The starting design was a 117-residue nanobody modelled against a DUF452 family protein from Cetobacterium.

Target sequence: MHLILFFNGWGMDSNIVENLTYDDCFEVHCLNYPYIVNNLDFSKYKKIYVIGWSFGVYYASKFLLENKELNCSSIAINGVPYIIGKYGISSKMFRFTLETLSLDNLKKFYTNMELPLEYFCKTPNLNKLKTELENILYNSPNNHYTFDKVFLGEHDRIIPYSKQLKFYEKEASTIITLQCSHYPFNVIKSWRDIIGKENEF

Starting nanobody: EVQLVESGGGLVQPGGSLRLSCAASGGTSDILAMGWFRQAPGKEREFVAAINWNLGVTAYADSVKGRFTISADNSKNTAYLQMNSLKPEDTAVYYCAKKDYYLKIDWGQGTLVTVSS

Structure prediction before any mutation:
């Protein structure tokens, strides 16, 4: 049995990864804000994969730093463990997004990330979404963590590809560029697309 | 039923180039990866190159890095192996492989590559 801890993006629910193909060897936990990893006996898993997408990359890095003795593979997708700043979103832009958060602007966010309409939240809890951004702003989450593998969408308009590349090119991470925007699951179709090592065919 | 048809093998002088093709048919909606292996006379089959079907991520055996390039045309369900700067030790039967999402591997019949002066 292999464990997948997937640290989800802001404004998403677990349906975002429900269609990824896997076999019965995977136990998948999709984590959303506040990203609490429930009591798991990690010793029962042959392999453990910690995967973050978007803001989930920061929270995955936090979990990994709090669990340094855990033998696992770490993977980032379209995100940096440095949400606000030089390699992420500017402080001014983040505050503007928070202060102008509305149903209309949430729809623009979904459109700019190229989210398929089926995943648009029809009845979003704007107060909860705002609280999540406020927590990020006031805690100023900034971790330095070297992920084993990183997937970067070449057309990412939410966290620009060039900023993410500048962060990761200084790390020992394996960098894989995808032909996608911030939403990567139009090209990623299975968990094995994410965790696979091609030299182990 | 999956079918893998290799082509492009032949005789070539050292330093020459060949391009192998592998066209997949039947059960092509579940391709996780395509790859090339080779088997020289008296040796075990060895990994040469692989490409992840959806993502285009590639991997190579150390002995071929910088000389061989794997690529894919997903619209034609075809993988290619461009082999440059060929050496006598590259002489082998080259096999195409397809791995599906359940990790089942299907093999082609092989195509002979001979590198000889």
């Amino acid at each position: 049995m292999h464990l997948i801890l997937f640290f989800n993006g802001w404004g998403m629910d677990s349906n975002i990864v429900e269609n990824l193909t896997y076999d019965d060897c995977f136990e998948v936990h999709c984590l959303n804000y506040p990203y609490i990893v429930n009591n798991l006996d990690f010793s029962k898993y042959k392999k453990i994969y910690v995967i973050g997408w978007s803001f989930g990359v920061y929270y995955a890095s936090k979990f990994l730093l709090e669990n340094k003795e855990l033998n696992c593979s770490s993977i980032a997708i379209n995100g940096v463990p440095y949400i606000i700043g030089k390699y992420g979103i500017s402080s001014k832009m983040f505050r503007f997004t928070l202060e102008t958060l509305s149903l209309d602007n949430l729809k623009k966010f979904y459109t700019n990330m190229e989210l398929p309409l089926e995943y648009f939240c029809k009845t979003p809890n704007l107060n909860k979404l705002k609280t999540e951004l406020e927590n990020i702003l006031y805690n100023s989450p900034n971790n330095h963590y070297t992920f084993d593998k990183v997937f970067l969408g070449e057309h990412d308009r939410i966290i620009p590809y060039s900023k993410q590349l500048k962060f990761y090119e200084k790390e020992a991470s394996t960098i894989i560029t995808l032909q996608c925007s911030h939403y990567p699951f139009n090209v990623i179709k299975s968990w094995r697309d994410i965790i696979g090592k091609e030299n182990e065919f | 039923e999956v079918q893998l048809v290799e082509s492009g093998g032949g005789l070539v002088q050292p330093g020459g180039s060949l391009r192998l093709s592998c066209a997949a048919s039947g059960g092509t909606s579940d391709i996780l990866a395509m790859g090339w292996f080779r088997q020289a006379p008296g040796k075990e089959r060895e990994f040469v190159a692989a490409i992840n079907w959806n993502l285009g991520v590639t991997a190579y055996a150390d002995s071929v890095k910088g000389r061989f390039t794997i690529s894919a045309d997903n619209s034609k369900n075809t993988a290619y192996l461009q082999m440059n700067s060929l050496k006598p030790e590259d002489t082998a039967v080259y096999y195409c492989a397809k791995k599906d999402y359940y990790l089942k591997i299907d093999w082609g019949q092989g195509t002979l590559v001979t590198v000889s002066s």

Numbering runs sequentially along each chain rather than by an antibody scheme. All structures were computed, and the binding changes reflect how a structure prediction model rated each variant's interface, not measurements.

The nanobody sat mainly on the target's C-terminal end. Binder residues A33, F37, F47, A50, A97, K99 and I105 surrounded the target's last residue, F201. In CDR2, L55 lay against target F151, L178, V187, I188 and D193, while L32 in CDR1 and L103 in CDR3 met the target's helical R192.

## Round 1: K99S/L103I

The CDR3 mutations K99S/L103I scored far below the starting design, which remained the working design. K99 had rested on target F201 and L103 on R192, but the variant could not be placed reliably. Serine's short reach or isoleucine's different branching may have disturbed these contacts.

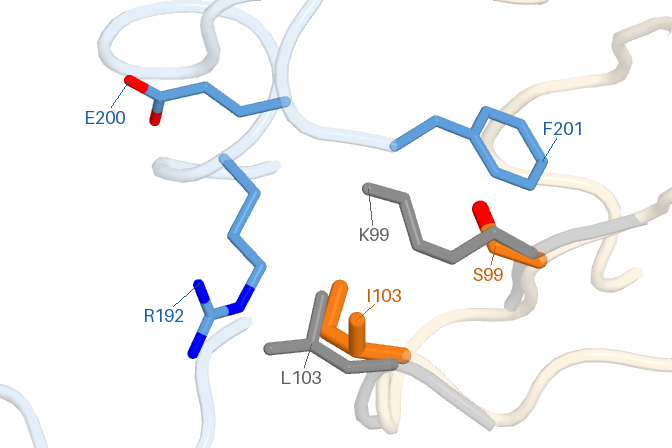
K99S/L103I overlaid on the earlier pose by target R192, E200 and F201, with old side chains gray, new ones orange and target residues blue. Each close-up shows one of several predicted models, with close polar atoms joined by dashes; a bond that most other predictions lack is treated as absent in the text.

## Round 2: A33L/V57S

A33L/V57S, spanning CDR1 and CDR2, outperformed the start in silico and became the working design. Leucine kept alanine's contact with target F201 and also reached E198. Serine hydrogen-bonded to E198, where valine had only packed. Fuller packing and a hydroxyl for an acidic neighbor could both have helped.

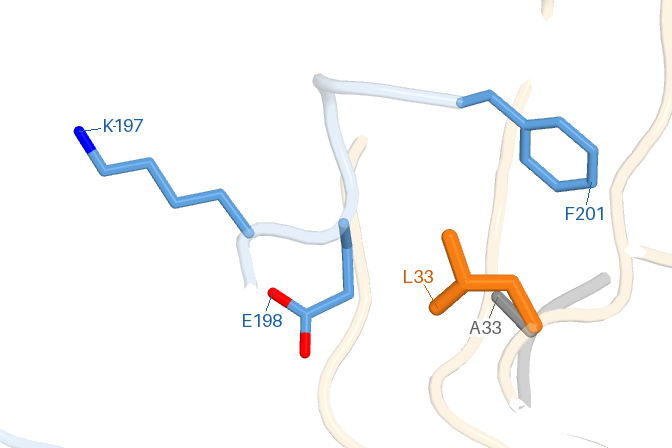
A33L with target K197, E198 and F201.

## Round 3: K99Y/Y101T

In CDR3, K99Y/Y101T underperformed the working design by a wide margin in silico. K99 had lain along target F201 and hydrogen-bonded to the E200 backbone. Y101 had touched target T21 and S190 and bonded to R192 through its own backbone. No dependable pose emerged, perhaps because the pair removed both a flexible cation and a broad ring.

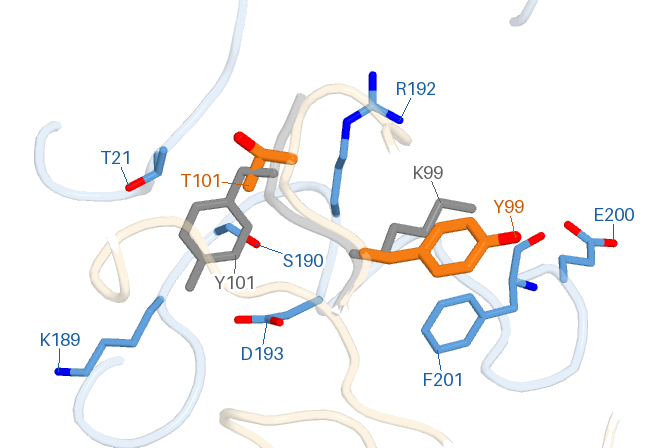
K99Y/Y101T overlaid on the earlier pose near target S190, R192, E200 and F201.

## Round 4: L33P/N52R

Combining L33P in CDR1 with N52R in CDR2 gave a variant that scored well below the working design. L33 had covered target E198 and F201, while N52 had hydrogen-bonded to D193 and touched E198. The variant's placement was uncertain. Proline may have distorted the backbone, or arginine may have been too long despite the acids nearby.

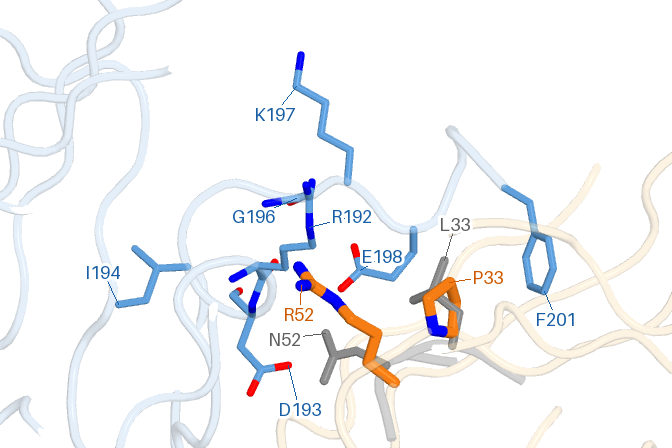
L33P/N52R overlaid on the earlier pose near target D193, E198 and F201.

## Round 5: N52I/S57K

The CDR2 pair N52I/S57K underperformed heavily in silico. The original residues had hydrogen-bonded to target D193 and E198, respectively, and without them the model found no convincing arrangement. Isoleucine's side chain cannot form such a bond, and lysine, though opposite in charge to E198, may have overreached.

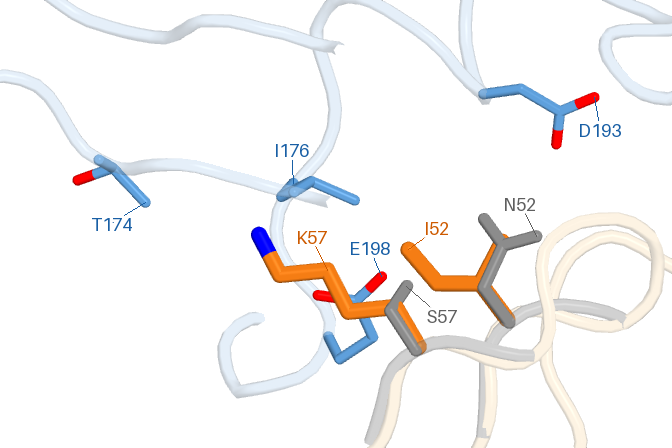
N52I/S57K overlaid on the earlier pose near target I176, D193 and E198.

## Round 6: K99F

K99F, alone in CDR3, scored far below the working design. The complex became uncertain, so this single change showed how much the prediction depended on K99. Lysine offers a slender chain to lie against target F201 and an amine for the E200 backbone. Phenylalanine, like serine and tyrosine earlier, probably could not fill both roles.

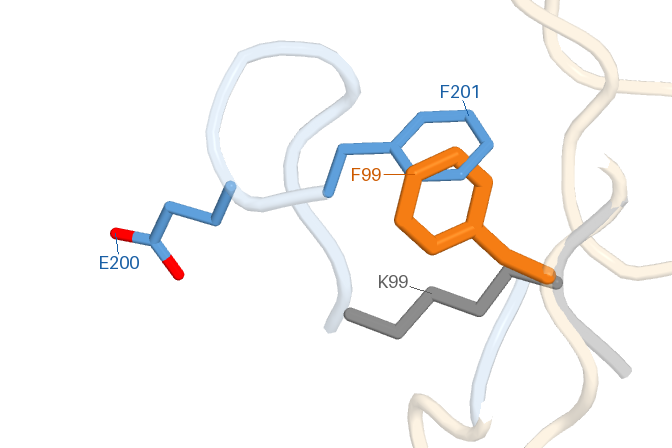
K99F overlaid on the earlier pose beside target E200 and F201.

## Round 7: Y101L/L103G

With Y101L/L103G in CDR3, the nanobody scored below the working design. Leucine at 101 kept target T21 but lost S190 and the backbone bond to R192, while glycine at 103 only grazed R192. Binder Y102 gained contact with T21, apparently too little to offset the thinner packing.

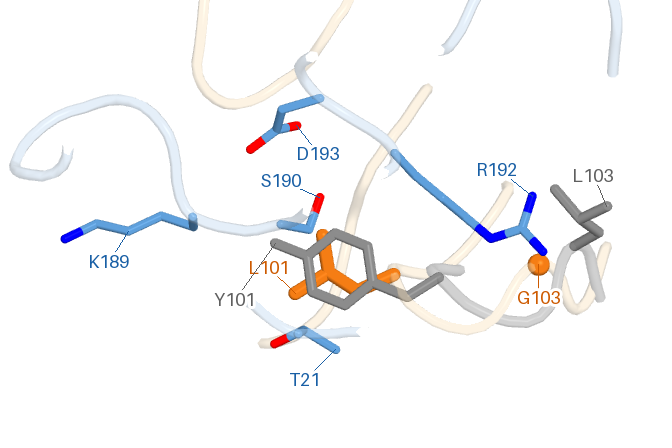
Y101L/L103G with target T21, S190 and R192.

## Round 8: Y101R/L103G

At the same CDR3 positions, Y101R/L103G underperformed the working design sharply in silico. No trustworthy pose replaced the contacts with target T21, S190 and R192. The previous variant shared L103G and still docked, so arginine was tolerated less well than leucine at 101, possibly because target K189 and R192 repelled it.

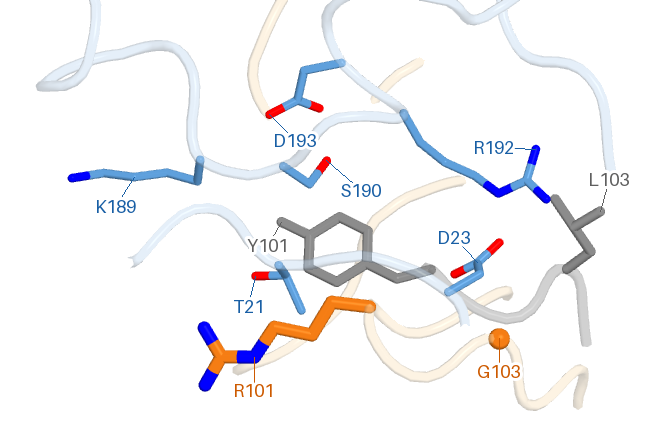
Y101R/L103G with target T21, K189, S190 and R192.

## Round 9: L33T/N54H

L33T in CDR1 and N54H in CDR2 together scored a long way below the working design. L33 had packed against target E198 and F201, and N54 had touched K189 and hydrogen-bonded to D193. The variant had no well-defined position. Either threonine's smaller nonpolar surface or histidine's bulk could have been responsible.

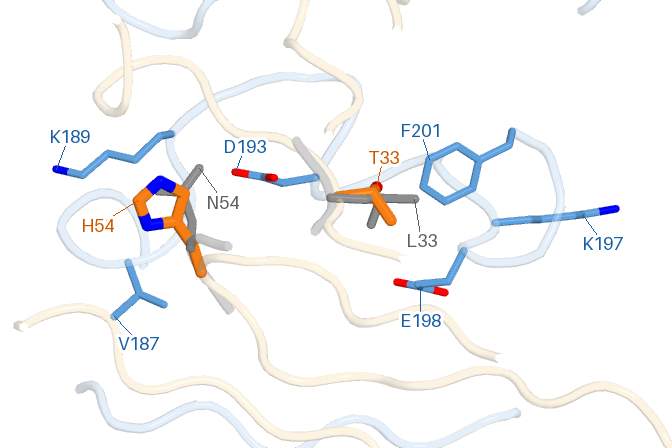
L33T/N54H with target K189, D193, E198 and F201.

## Round 10: S57H

The single CDR2 mutation S57H underperformed in silico. Serine's hydrogen bond to target E198 gave way to a glancing contact, and binder L55 lost touch with target F151. The imidazole ring was probably a poorer fit beside E198 than a compact hydroxyl.

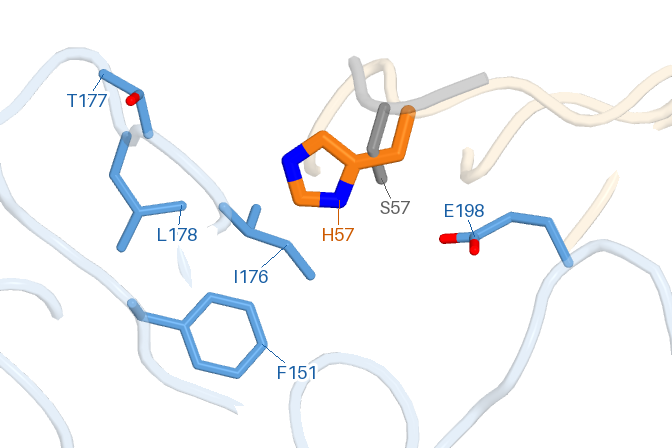
S57H with target F151, I176 and E198.

## Round 11: G56R/S57T

The adjacent CDR2 mutations G56R/S57T scored above the working design and were carried forward. Threonine kept the hydrogen bond to target E198 and added packing against I176, plausibly through its extra methyl group. Neither glycine nor arginine at 56 made a lasting target contact, although an indirect contribution could not be excluded.

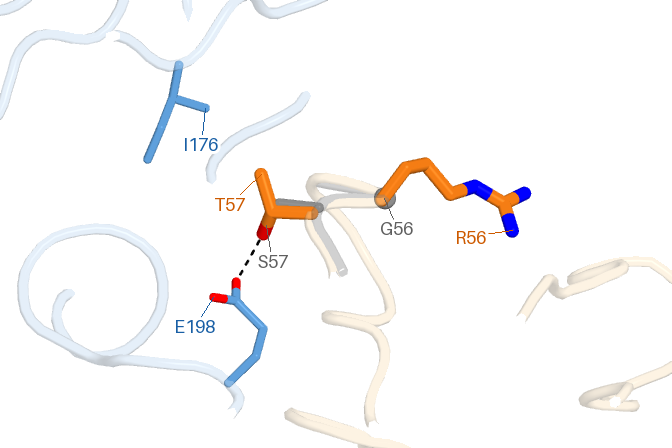
G56R/S57T with target I176 and E198.

## Round 12: L55K/Y101K

L55K/Y101K, in CDR2 and CDR3, scored far below the new working design. L55 had occupied the hydrophobic patch of target F151, L178, V187 and I188, and Y101 had lain by T21 and S190. The model could not settle on a pose. Burying a charge at 55 would be costly, as might placing one at 101 near target K189.

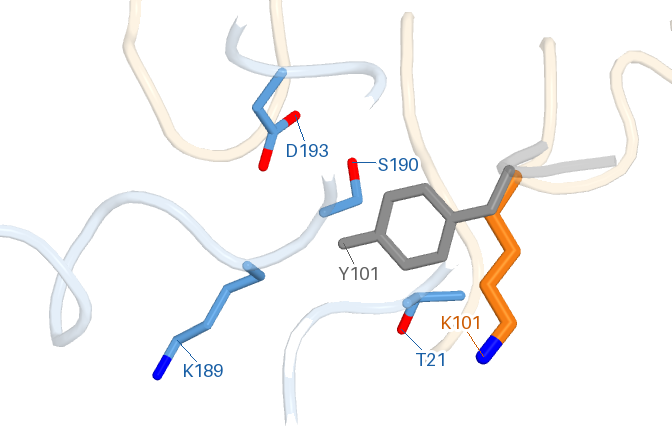
Y101K overlaid on the earlier pose near target T21, K189, S190 and D193.

## Round 13: L32Y

In CDR1, L32Y outperformed the working design in silico and replaced it. Leucine had touched target R192 and D193. Tyrosine stayed against R192 and hydrogen-bonded to its backbone, while binder Y101 gained packing with K189 and D193 and a hydrogen bond to D193. These polar gains apparently outweighed the loss of L55's contact with target F151 and T57's with I176.

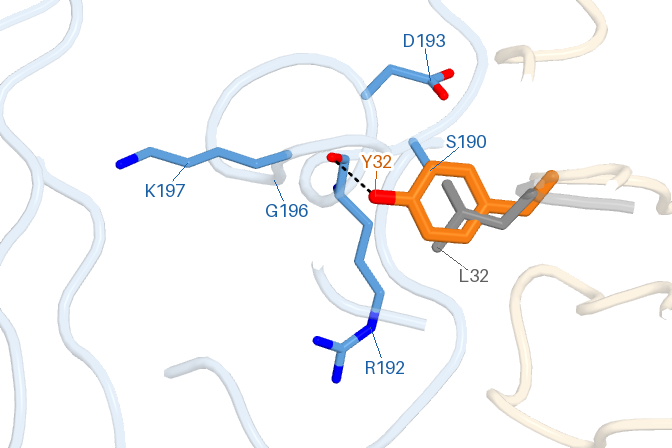
L32Y with target S190, R192 and D193.

## Round 14: L55D/T57R

The CDR2 pair L55D/T57R underperformed markedly in silico. L55 had packed against target L178, V187, I188 and D193, and T57 had hydrogen-bonded to E198. No credible pose remained. Aspartate would bring negative charge into a greasy patch beside another acid, and arginine may have been too large for position 57.

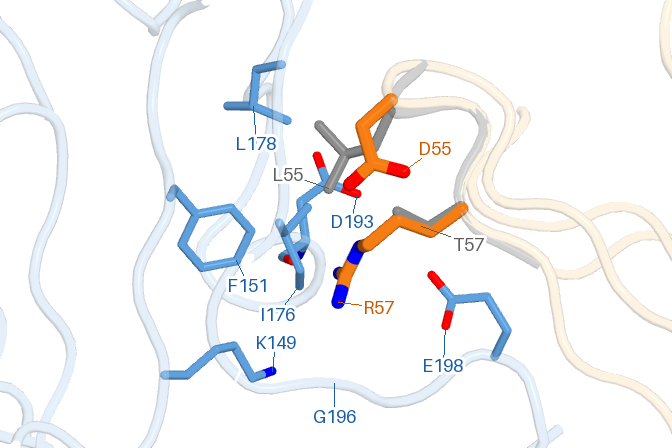
L55D/T57R overlaid on the earlier pose near target L178, D193 and E198.

## Round 15: Y32L/T58R

Y32L/T58R, a CDR1 reversion plus a CDR2 change, scored far below the working design. Leucine touched target R192 and D193 but lost the bond to the R192 backbone, and binder Y101 lost target Y22, K189 and its bond to D193. Older contacts returned, from binder N54 to D193, L55 to F151 and Y101 to T21. Position 58 only brushed E198 either way, so the contacts left arginine's share of the drop unexplained.

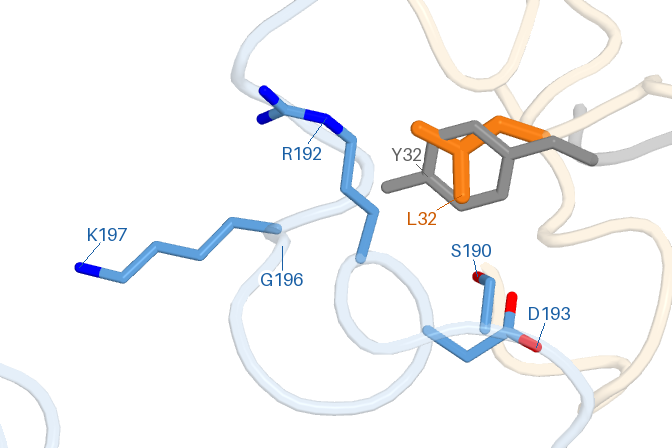
Y32L with target S190, R192 and D193.

## The final design and its target

The best design came from round 13 and carried L32Y/A33L/G56R/V57T. It scored far above the start, with a confidently predicted interface.

Final nanobody: EVQLVESGGGLVQPGGSLRLSCAASGGTSDIYLMGWFRQAPGKEREFVAAINWNLRTTAYADSVKGRFTISADNSKNTAYLQMNSLKPEDTAVYYCAKKDYYLKIDWGQGTLVTVSS

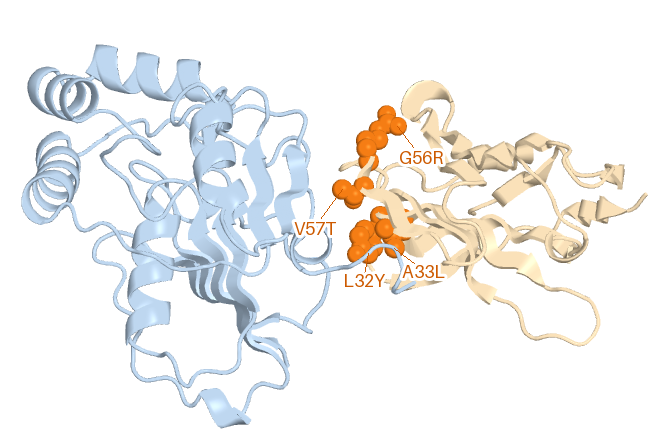
The final complex, with the target pale blue, the binder pale orange and side chains that differ from the start as orange spheres.

The predictions favored enclosing target F201 with nonpolar side chains, including binder L33, and keeping lysine at 99 to reach the E200 backbone. Around target R192 and D193, they favored tyrosines at 32 and 101 that both packed and hydrogen-bonded, supported by L103. The target's acids were paired with compact donors, N52 for D193 and threonine or serine at 57 for E198, while leucine at 55 covered target L178, V187 and I188.

The clearest changes to avoid were phenylalanine at 99, histidine at 57 and reverting 32 alongside T58R. The predictions also disfavored charge at 55 or 101, long basic residues at 52 or 57, proline or threonine at 33, and glycine at 103, though each appeared only alongside another mutation.